Shaping a minibinder for an ArsR family regulator

A lone tyrosine, flanked along its helix by two glutamates, marks this site on a bacterial ArsR family transcriptional regulator. Every structure and effect on binding described here is computed, not measured.

The target sequence is: MNPRREQSLDRDQQILDRLAKIEHKVDSIEQTNAFALRPEAERYFAEVKKIFGRSIRRAQVYLAADGARSVQEIAKHLGMQRQNVGPDLKHLGNEGLLELVDSRSNRDIWAKKPVDRTLRITPFLCKEFNFQKNGLRQKPGKRSSRPKKKR

The 93-residue minibinder starts as: NHKKEIKKEFKRYEKSMKRFLKALKEKGYPPETIKTIKKEYKEFLKELKKAALKQNMSISRIRILYFAGLLLLAPRAVRLNRRERRRRRRRRR

This is the structural model for those sequences.
Amino acid sequence: MNPRREQSLDRDQQILDRLAKIEHKVDSIEQTNAFALRPEAERYFAEVKKIFGRSIRRAQVYLAADGARSVQEIAKHLGMQRQNVGPDLKHLGNEGLLELVDSRSNRDIWAKKPVDRTLRITPFLCKEFNFQKNGLRQKPGKRSSRPKKKR
Amino acid sequence: NHKKEIKKEFKRYEKSMKRFLKALKEKGYPPETIKTIKKEYKEFLKELKKAALKQNMSISRIRILYFAGLLLLAPRAVRLNRRERRRRRRRRR
Repeated sequence: MNPRREQSLDRDQQILDRLAKIEHKVDSIEQTNAFALRPEAERYFAEVKKIFGRSIRRAQVYLAADGARSVQEIAKHLGMQRQNVGPDLKHLGNEGLLELVDSRSNRDIWAKKPVDRTLRITPFLCKEFNFQKNGLRQKPGKRSSRPKKKR
Repeated sequence: NHKKEIKKEFKRYEKSMKRFLKALKEKGYPPETIKTIKKEYKEFLKELKKAALKQNMSISRIRILYFAGLLLLAPRAVRLNRRERRRRRRRRR
């Protein structure tokens, strides 16, 4: 019996959950608070780029961690070796972006923490690195929608 | 000295909070709305700092959580302001 204290990860969740109970559809908030929040947004993007910017693989692993895939299933889905995927999952867990949500029977299932939705990390990574939501690359040509119409 | 780094980061957040609250005042937010937002902001910083020190969080993790909290707090400020302005309009006859 290993009663690991999971409160460190649960604490991040509880802080965000307390705030997330507040209704959050933002219509014009950007105009009201944009300049007050811009320096913090810039620091946030710098941290995201620090975590992902030199490791396209790490971004793919993050996107593929959907709460239904184990380490091996993520590796198979991405065409990667398991020994390359596991360390990225643990690193992203330590940074507070992913969590292990099920460890039954040799299947360690990884999911994104709610901060993904709050910060819209998934759409950002898809756009920044040209990925689909599942971590696979966009095929060339889909997003290149010819800029020629501008002359 | 990582704990000293954490405390330094939170001193920066206190400064950012003062700028945010000043911006609300300059935009004409009612004093009661600003007071409520300040209380929530302070409580958020207190809880985050407590967790950050207890868990010895990386600065990256702290910054990510802090910004997530700001995105949740800012829309609440707008909603509270709209409610307070509606209440004041109703009292004017």

The binder's third helix makes most of the initial contact, laying Ile64 and Phe67 against that tyrosine, the target's Tyr44. Each trial makes substitutions in the parent sequence, the best binder so far.

Were the binder to carry tyrosine 41 to phenylalanine and leucine 71 to valine, how would it fare? Likely better than the start. Position 41 makes no lasting target contact either way. Leu71 only grazes the target's Thr118 and Leu119, whereas Val71 settles against Leu119. The shorter side chain may fit more neatly, but neither substitution is tested alone. Both carry forward.

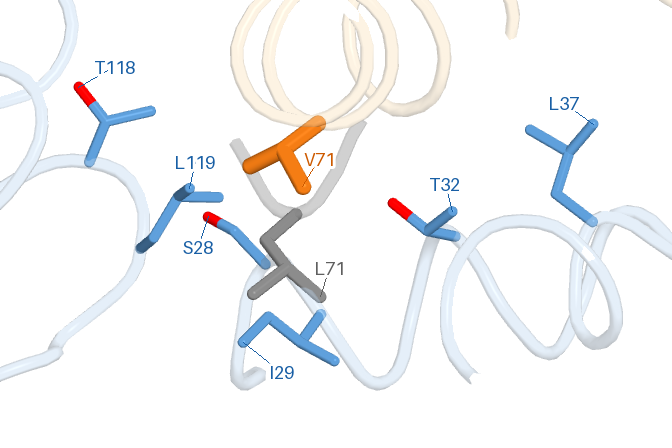
Leucine 71 to valine, with the old side chain gray, the new one orange, and target residues including Thr118 and Leu119 blue. Here and below, any dashes link polar atoms that lie close in one sampled model; the text counts only contacts that most of the models share.

If we change serine 60 to tyrosine and arginine 61 to tyrosine, do we lose affinity? Yes, predicted affinity falls sharply, and the parent sequence stays. Ser60 hydrogen-bonds to the target's Glu47, while Arg61 lies against its Glu95 and Gly96. The variant cannot be placed reliably, so crowding by two bulky rings is only an inference.

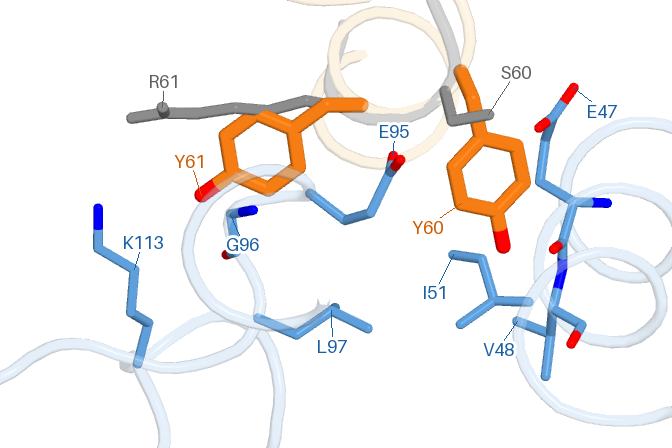
Serine 60 and arginine 61 to tyrosine, overlaid on the parent complex near target Glu47, Glu95 and Gly96.

Could leucine 65 to histidine, tyrosine 66 to phenylalanine and valine 78 to isoleucine give a tighter hold? No, the predicted hold is far looser, and the set is dropped. In the parent sequence, Tyr66 rests on the target's Glu40 and Val78 on its Phe35, while Leu65 has no regular partner. With no dependable model of the new complex, the cause is unclear.

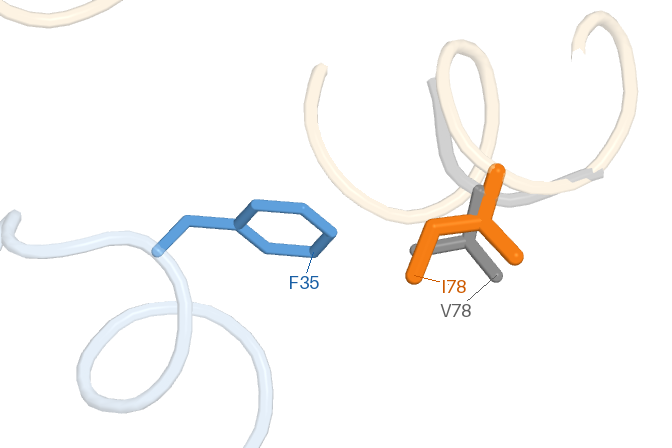
Valine 78 to isoleucine, overlaid on the parent complex beside target Phe35.

Is phenylalanine 44 to tyrosine with leucine 70 to alanine a gain-of-affinity pair? No, it greatly reduces computed affinity and is discarded. Phe44 merely brushes the target's Asp12, but Leu70 sits against its Leu37 and Glu40. Alanine's single methyl group may leave a gap there, although the variant's placement is too uncertain to confirm that.

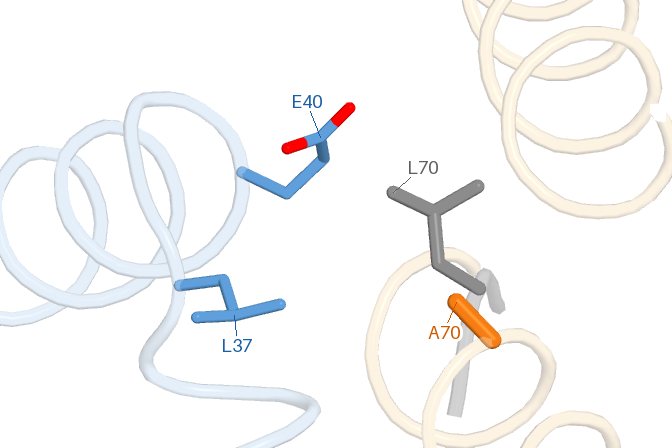
Leucine 70 to alanine, with target Leu37 and Glu40.

Any binding penalty from phenylalanine 67 to tyrosine and arginine 79 to lysine? Yes, a large predicted penalty, so neither is kept. Arg79 only skims the target's Ile22, whereas Phe67 nestles among target residues including Ala41, Tyr44 and Leu119. No clear binding arrangement emerges, perhaps because burying a hydroxyl in such greasy surroundings is costly.

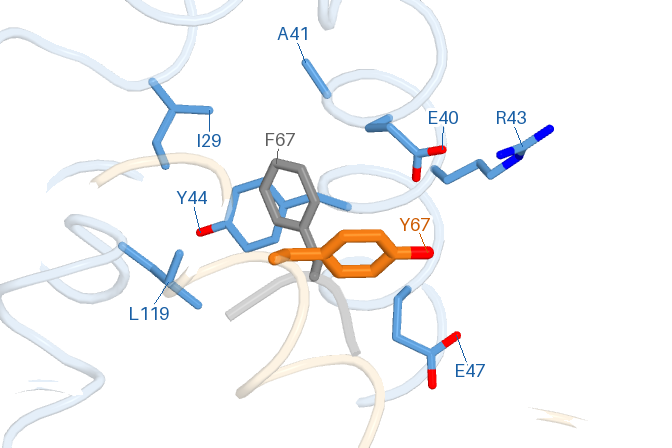
Phenylalanine 67 to tyrosine, with target Glu40, Ala41, Tyr44 and Leu119.

What do serine 58 to lysine and arginine 79 to lysine do to recognition of the target? Modelled recognition suffers badly, and the parent sequence stands. Ser58, in a binder loop, hydrogen-bonds to the target's Glu95. Lysine offers a complementary charge but may be too long for that spot. The variant has no trustworthy placement, and the change at 79 could also contribute.

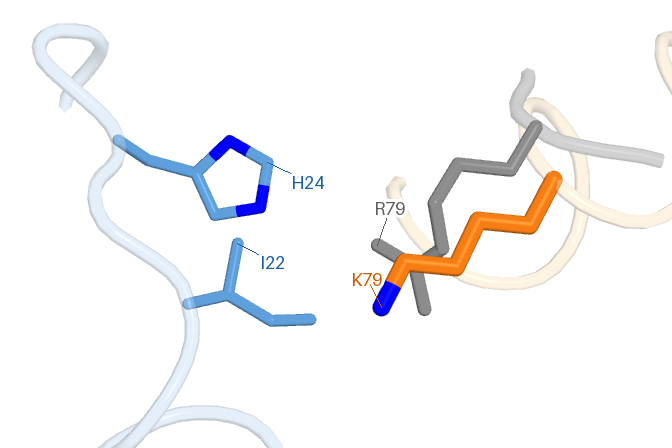
Arginine 79 to lysine, overlaid on the parent complex near target Ile22 and His24.

How would the binder fare with lysine 27 to valine and phenylalanine 44 to asparagine? Likely far worse than the parent sequence, which is retained. Lys27, on the first helix, and Phe44, on the second, make only glancing contact with the target's Ala34 and Asp12, respectively. The new complex is poorly defined, and these contacts do not explain the loss.

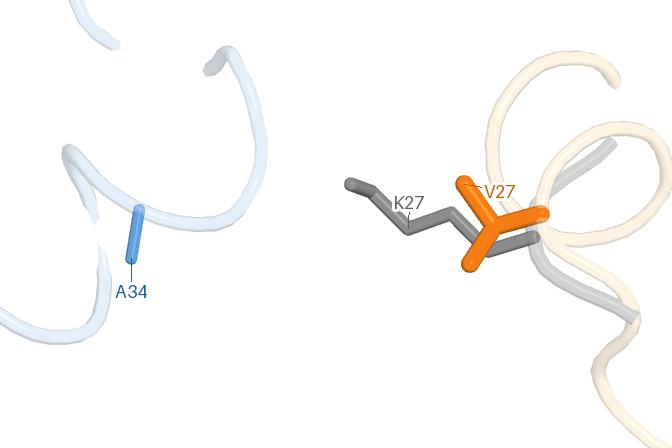
Lysine 27 to valine, overlaid on the parent complex beside target Ala34.

If we change phenylalanine 67 to valine and arginine 76 to threonine, does affinity drop? Yes, computed affinity drops steeply, and both are rejected. Arg76 has no stable target contact, so suspicion falls on position 67. Valine is hydrophobic but probably too small to span the target's Tyr44 and Leu119 as the ring does. No reliable structure is available to check this.

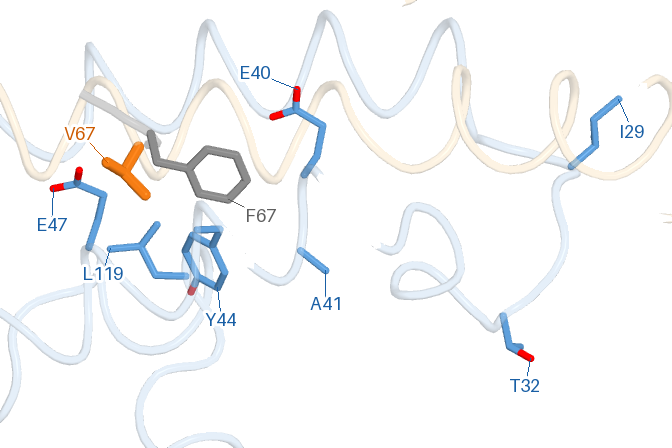
Phenylalanine 67 to valine, with target Ala41, Tyr44 and Leu119.

Could arginine 61 to alanine, leucine 65 to histidine and valine 78 to isoleucine tighten the hold? Yes, a tighter hold is predicted, and all three join the parent sequence. Ala61 still touches the target's Glu95 but removes a positive charge near its Lys113. His65 gains contact with the target's Gly96 and Val115, and Ile78 stays on its Phe35. The same changes at 65 and 78 fare badly alongside tyrosine 66 to phenylalanine, suggesting that removing Arg61 helps, that Tyr66 matters, or both.

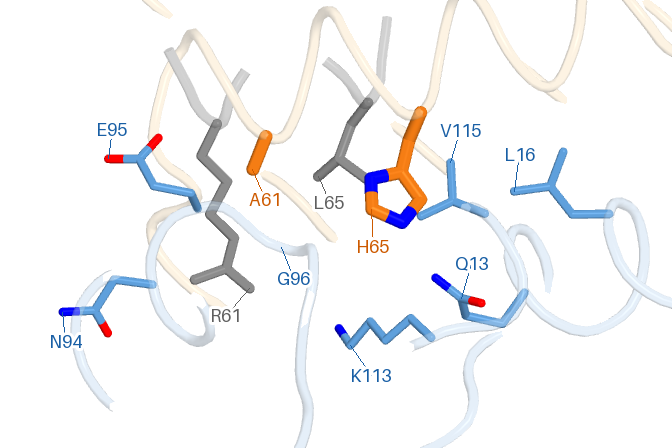
Arginine 61 to alanine and leucine 65 to histidine, with target Glu95, Gly96, Lys113 and Val115.

Do alanine 23 to tryptophan, leucine 48 to lysine and alanine 51 to isoleucine add affinity? No, they greatly reduce predicted affinity and are left behind. Where Ala23 grazes the target's Phe35, Trp23 presses on both Ala34 and Phe35, and the binder shifts position. Residues 48 and 51 have no lasting target contact before or after, so those changes may disturb the binder's own fold.

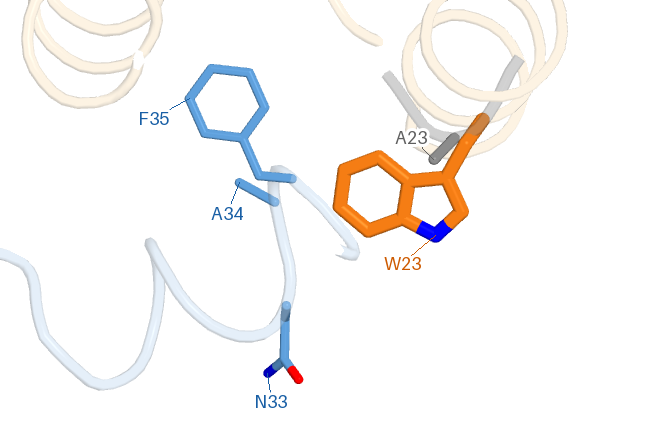
Alanine 23 to tryptophan near target Ala34 and Phe35, with the old binder overlaid on the new complex.

Any penalty from phenylalanine 44 to leucine, isoleucine 64 to leucine and arginine 79 to tyrosine? Yes, binding is expected to weaken, so the parent sequence stays. Of these positions, only 64 engages the target. Leucine there keeps the target's Tyr44 and Glu47 and trades Leu97 for Val48, Ile51 and Leu119. However, the binder moves, its Arg12 loses a salt bridge to target Glu40, and its Arg63 nears target Lys50. Those costs may outweigh the added packing and new hydrogen bonds to the target's Asn94 and Glu95.

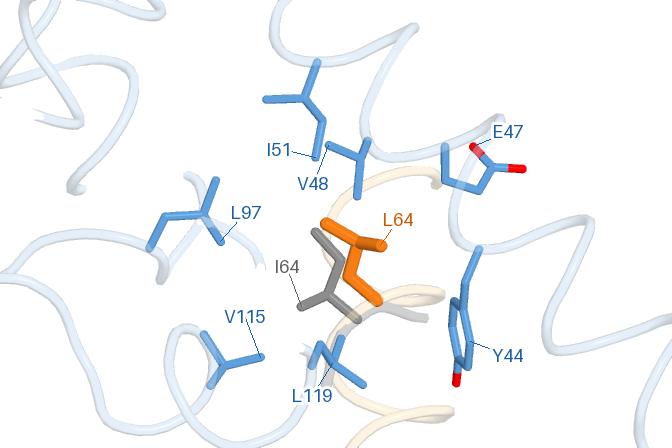
Isoleucine 64 to leucine, with target Tyr44, Val48, Ile51 and Leu97.

How do alanine 61 to histidine, alanine 68 to tryptophan and arginine 79 to glutamine affect recognition? Predicted recognition suffers greatly, and none is kept. Ala61 touches the target's Glu95, Ala68 tucks against its Thr118 and Leu119, and Arg79 has no consistent partner. Tryptophan may not fit where alanine already reaches the target, but the variant yields no convincing complex to inspect.

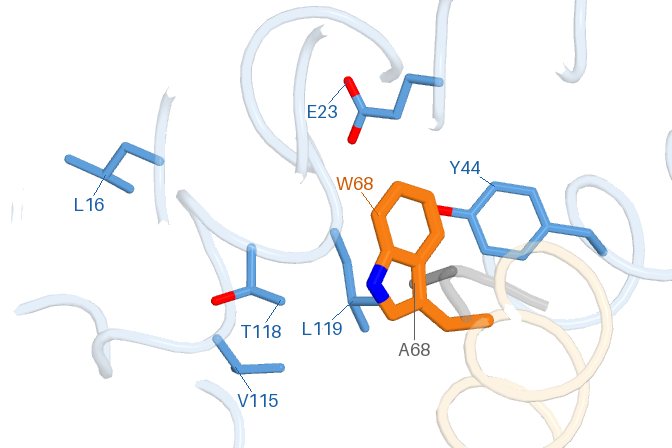
Alanine 68 to tryptophan, with target Val115, Thr118 and Leu119.

Were the binder to carry leucine 24 to methionine and proline 75 to arginine, how would it compare? Likely better, and both enter the parent sequence. Met24 lies on the target's Phe35, as leucine does. Pro75 hardly reaches the target's Gln31, whereas Arg75 forms a salt bridge with its Glu23 and a hydrogen bond to its Thr118 backbone. Arginine also suits a helix better than proline, though the gain belongs to the pair.

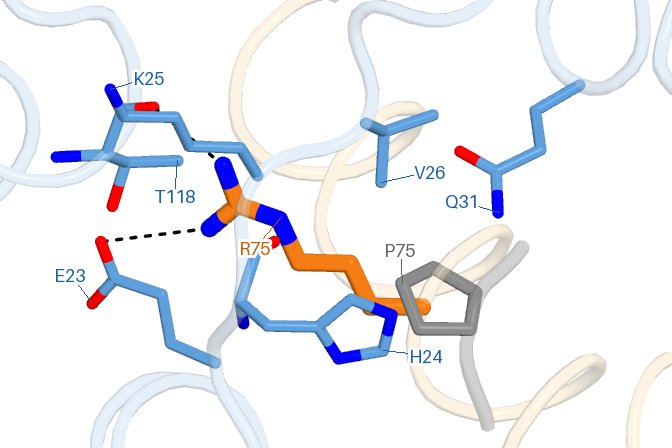
Proline 75 to arginine, with target Glu23, Gln31 and Thr118.

If we change serine 58 to aspartate and phenylalanine 67 to tyrosine, do we lose affinity? Yes, modelled affinity falls a long way, and the pair is dropped. Aspartate would put a negative charge beside the target's Glu95, Ser58's hydrogen-bond partner, while tyrosine again brings a hydroxyl toward the target's Tyr44 and Leu119. Either could be responsible, and the variant's position on the target is unresolved.

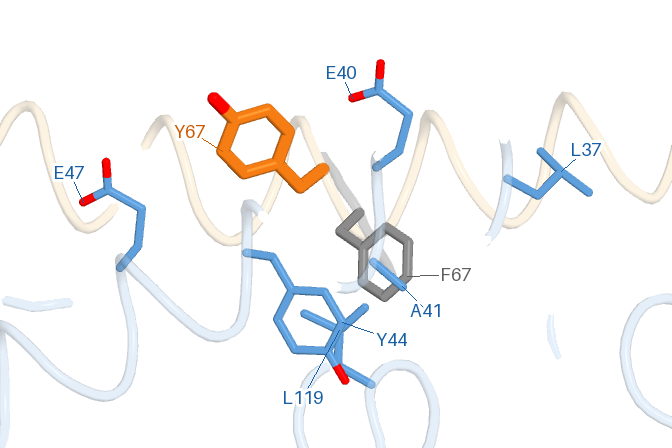
Phenylalanine 67 to tyrosine, with target Leu37, Ala41, Tyr44 and Leu119.

Could asparagine 56 to glycine, serine 60 to threonine and arginine 75 to proline give a tighter hold? No, the predicted hold stays similar, and the parent sequence is retained. Loop position 56 has no regular target contact either way. As the binder shifts, Thr60 keeps the hydrogen bond to the target's Glu47, loses the one to Glu95, and leans on Ile51 and Glu95. Pro75 gives up arginine's salt bridge and hydrogen bond, so these are either dispensable or offset by the other changes.

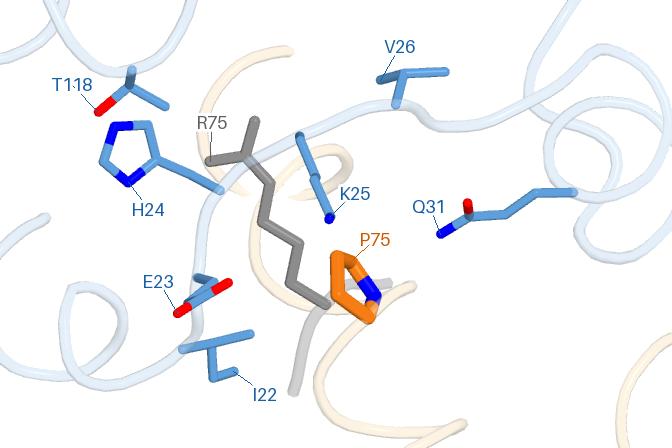
Arginine 75 to proline, with target Glu23, Gln31 and Thr118.

The best design overall, predicted to bind far better than the start, carries Met24, Phe41, Ala61, His65, Val71, Arg75 and Ile78.

Its sequence is: NHKKEIKKEFKRYEKSMKRFLKAMKEKGYPPETIKTIKKEFKEFLKELKKAALKQNMSISAIRIHYFAGLVLLARRAIRLNRRERRRRRRRRR

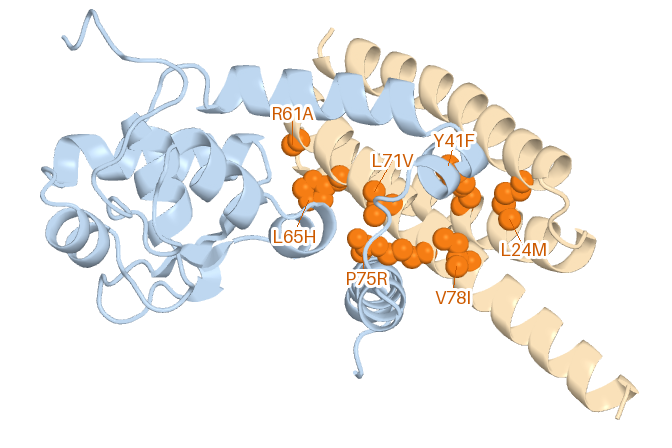
The final complex, with the target pale blue, the binder pale orange, and side chains that differ from the start as orange spheres.

The predictions favor a binder helix with a closely fitted hydrophobic face: Ile64 and Phe67 on the target's Tyr44, compact Ala68 and Val71 on its Thr118 and Leu119, and Leu70 on its Leu37. The target's Phe35 takes further nonpolar cover from binder Phe20, Ala23, Met24 and Ile78. Around this core, the favored binder has small hydrogen-bonding residues at 58 and 60 for target Glu95 and Glu47, Tyr66 against Glu40, and Ala61 and His65 by Glu95 and Gly96. Binder arginines 19, 63 and 75 pair with target glutamates, though Arg75 appears replaceable.

Because substitutions come in groups, the cautions are inferences. The predictions lean against adding a hydroxyl to binder Phe67, shrinking Phe67 or Leu70, placing either charge at 58, and putting large rings at 23, 60, 61 or 68.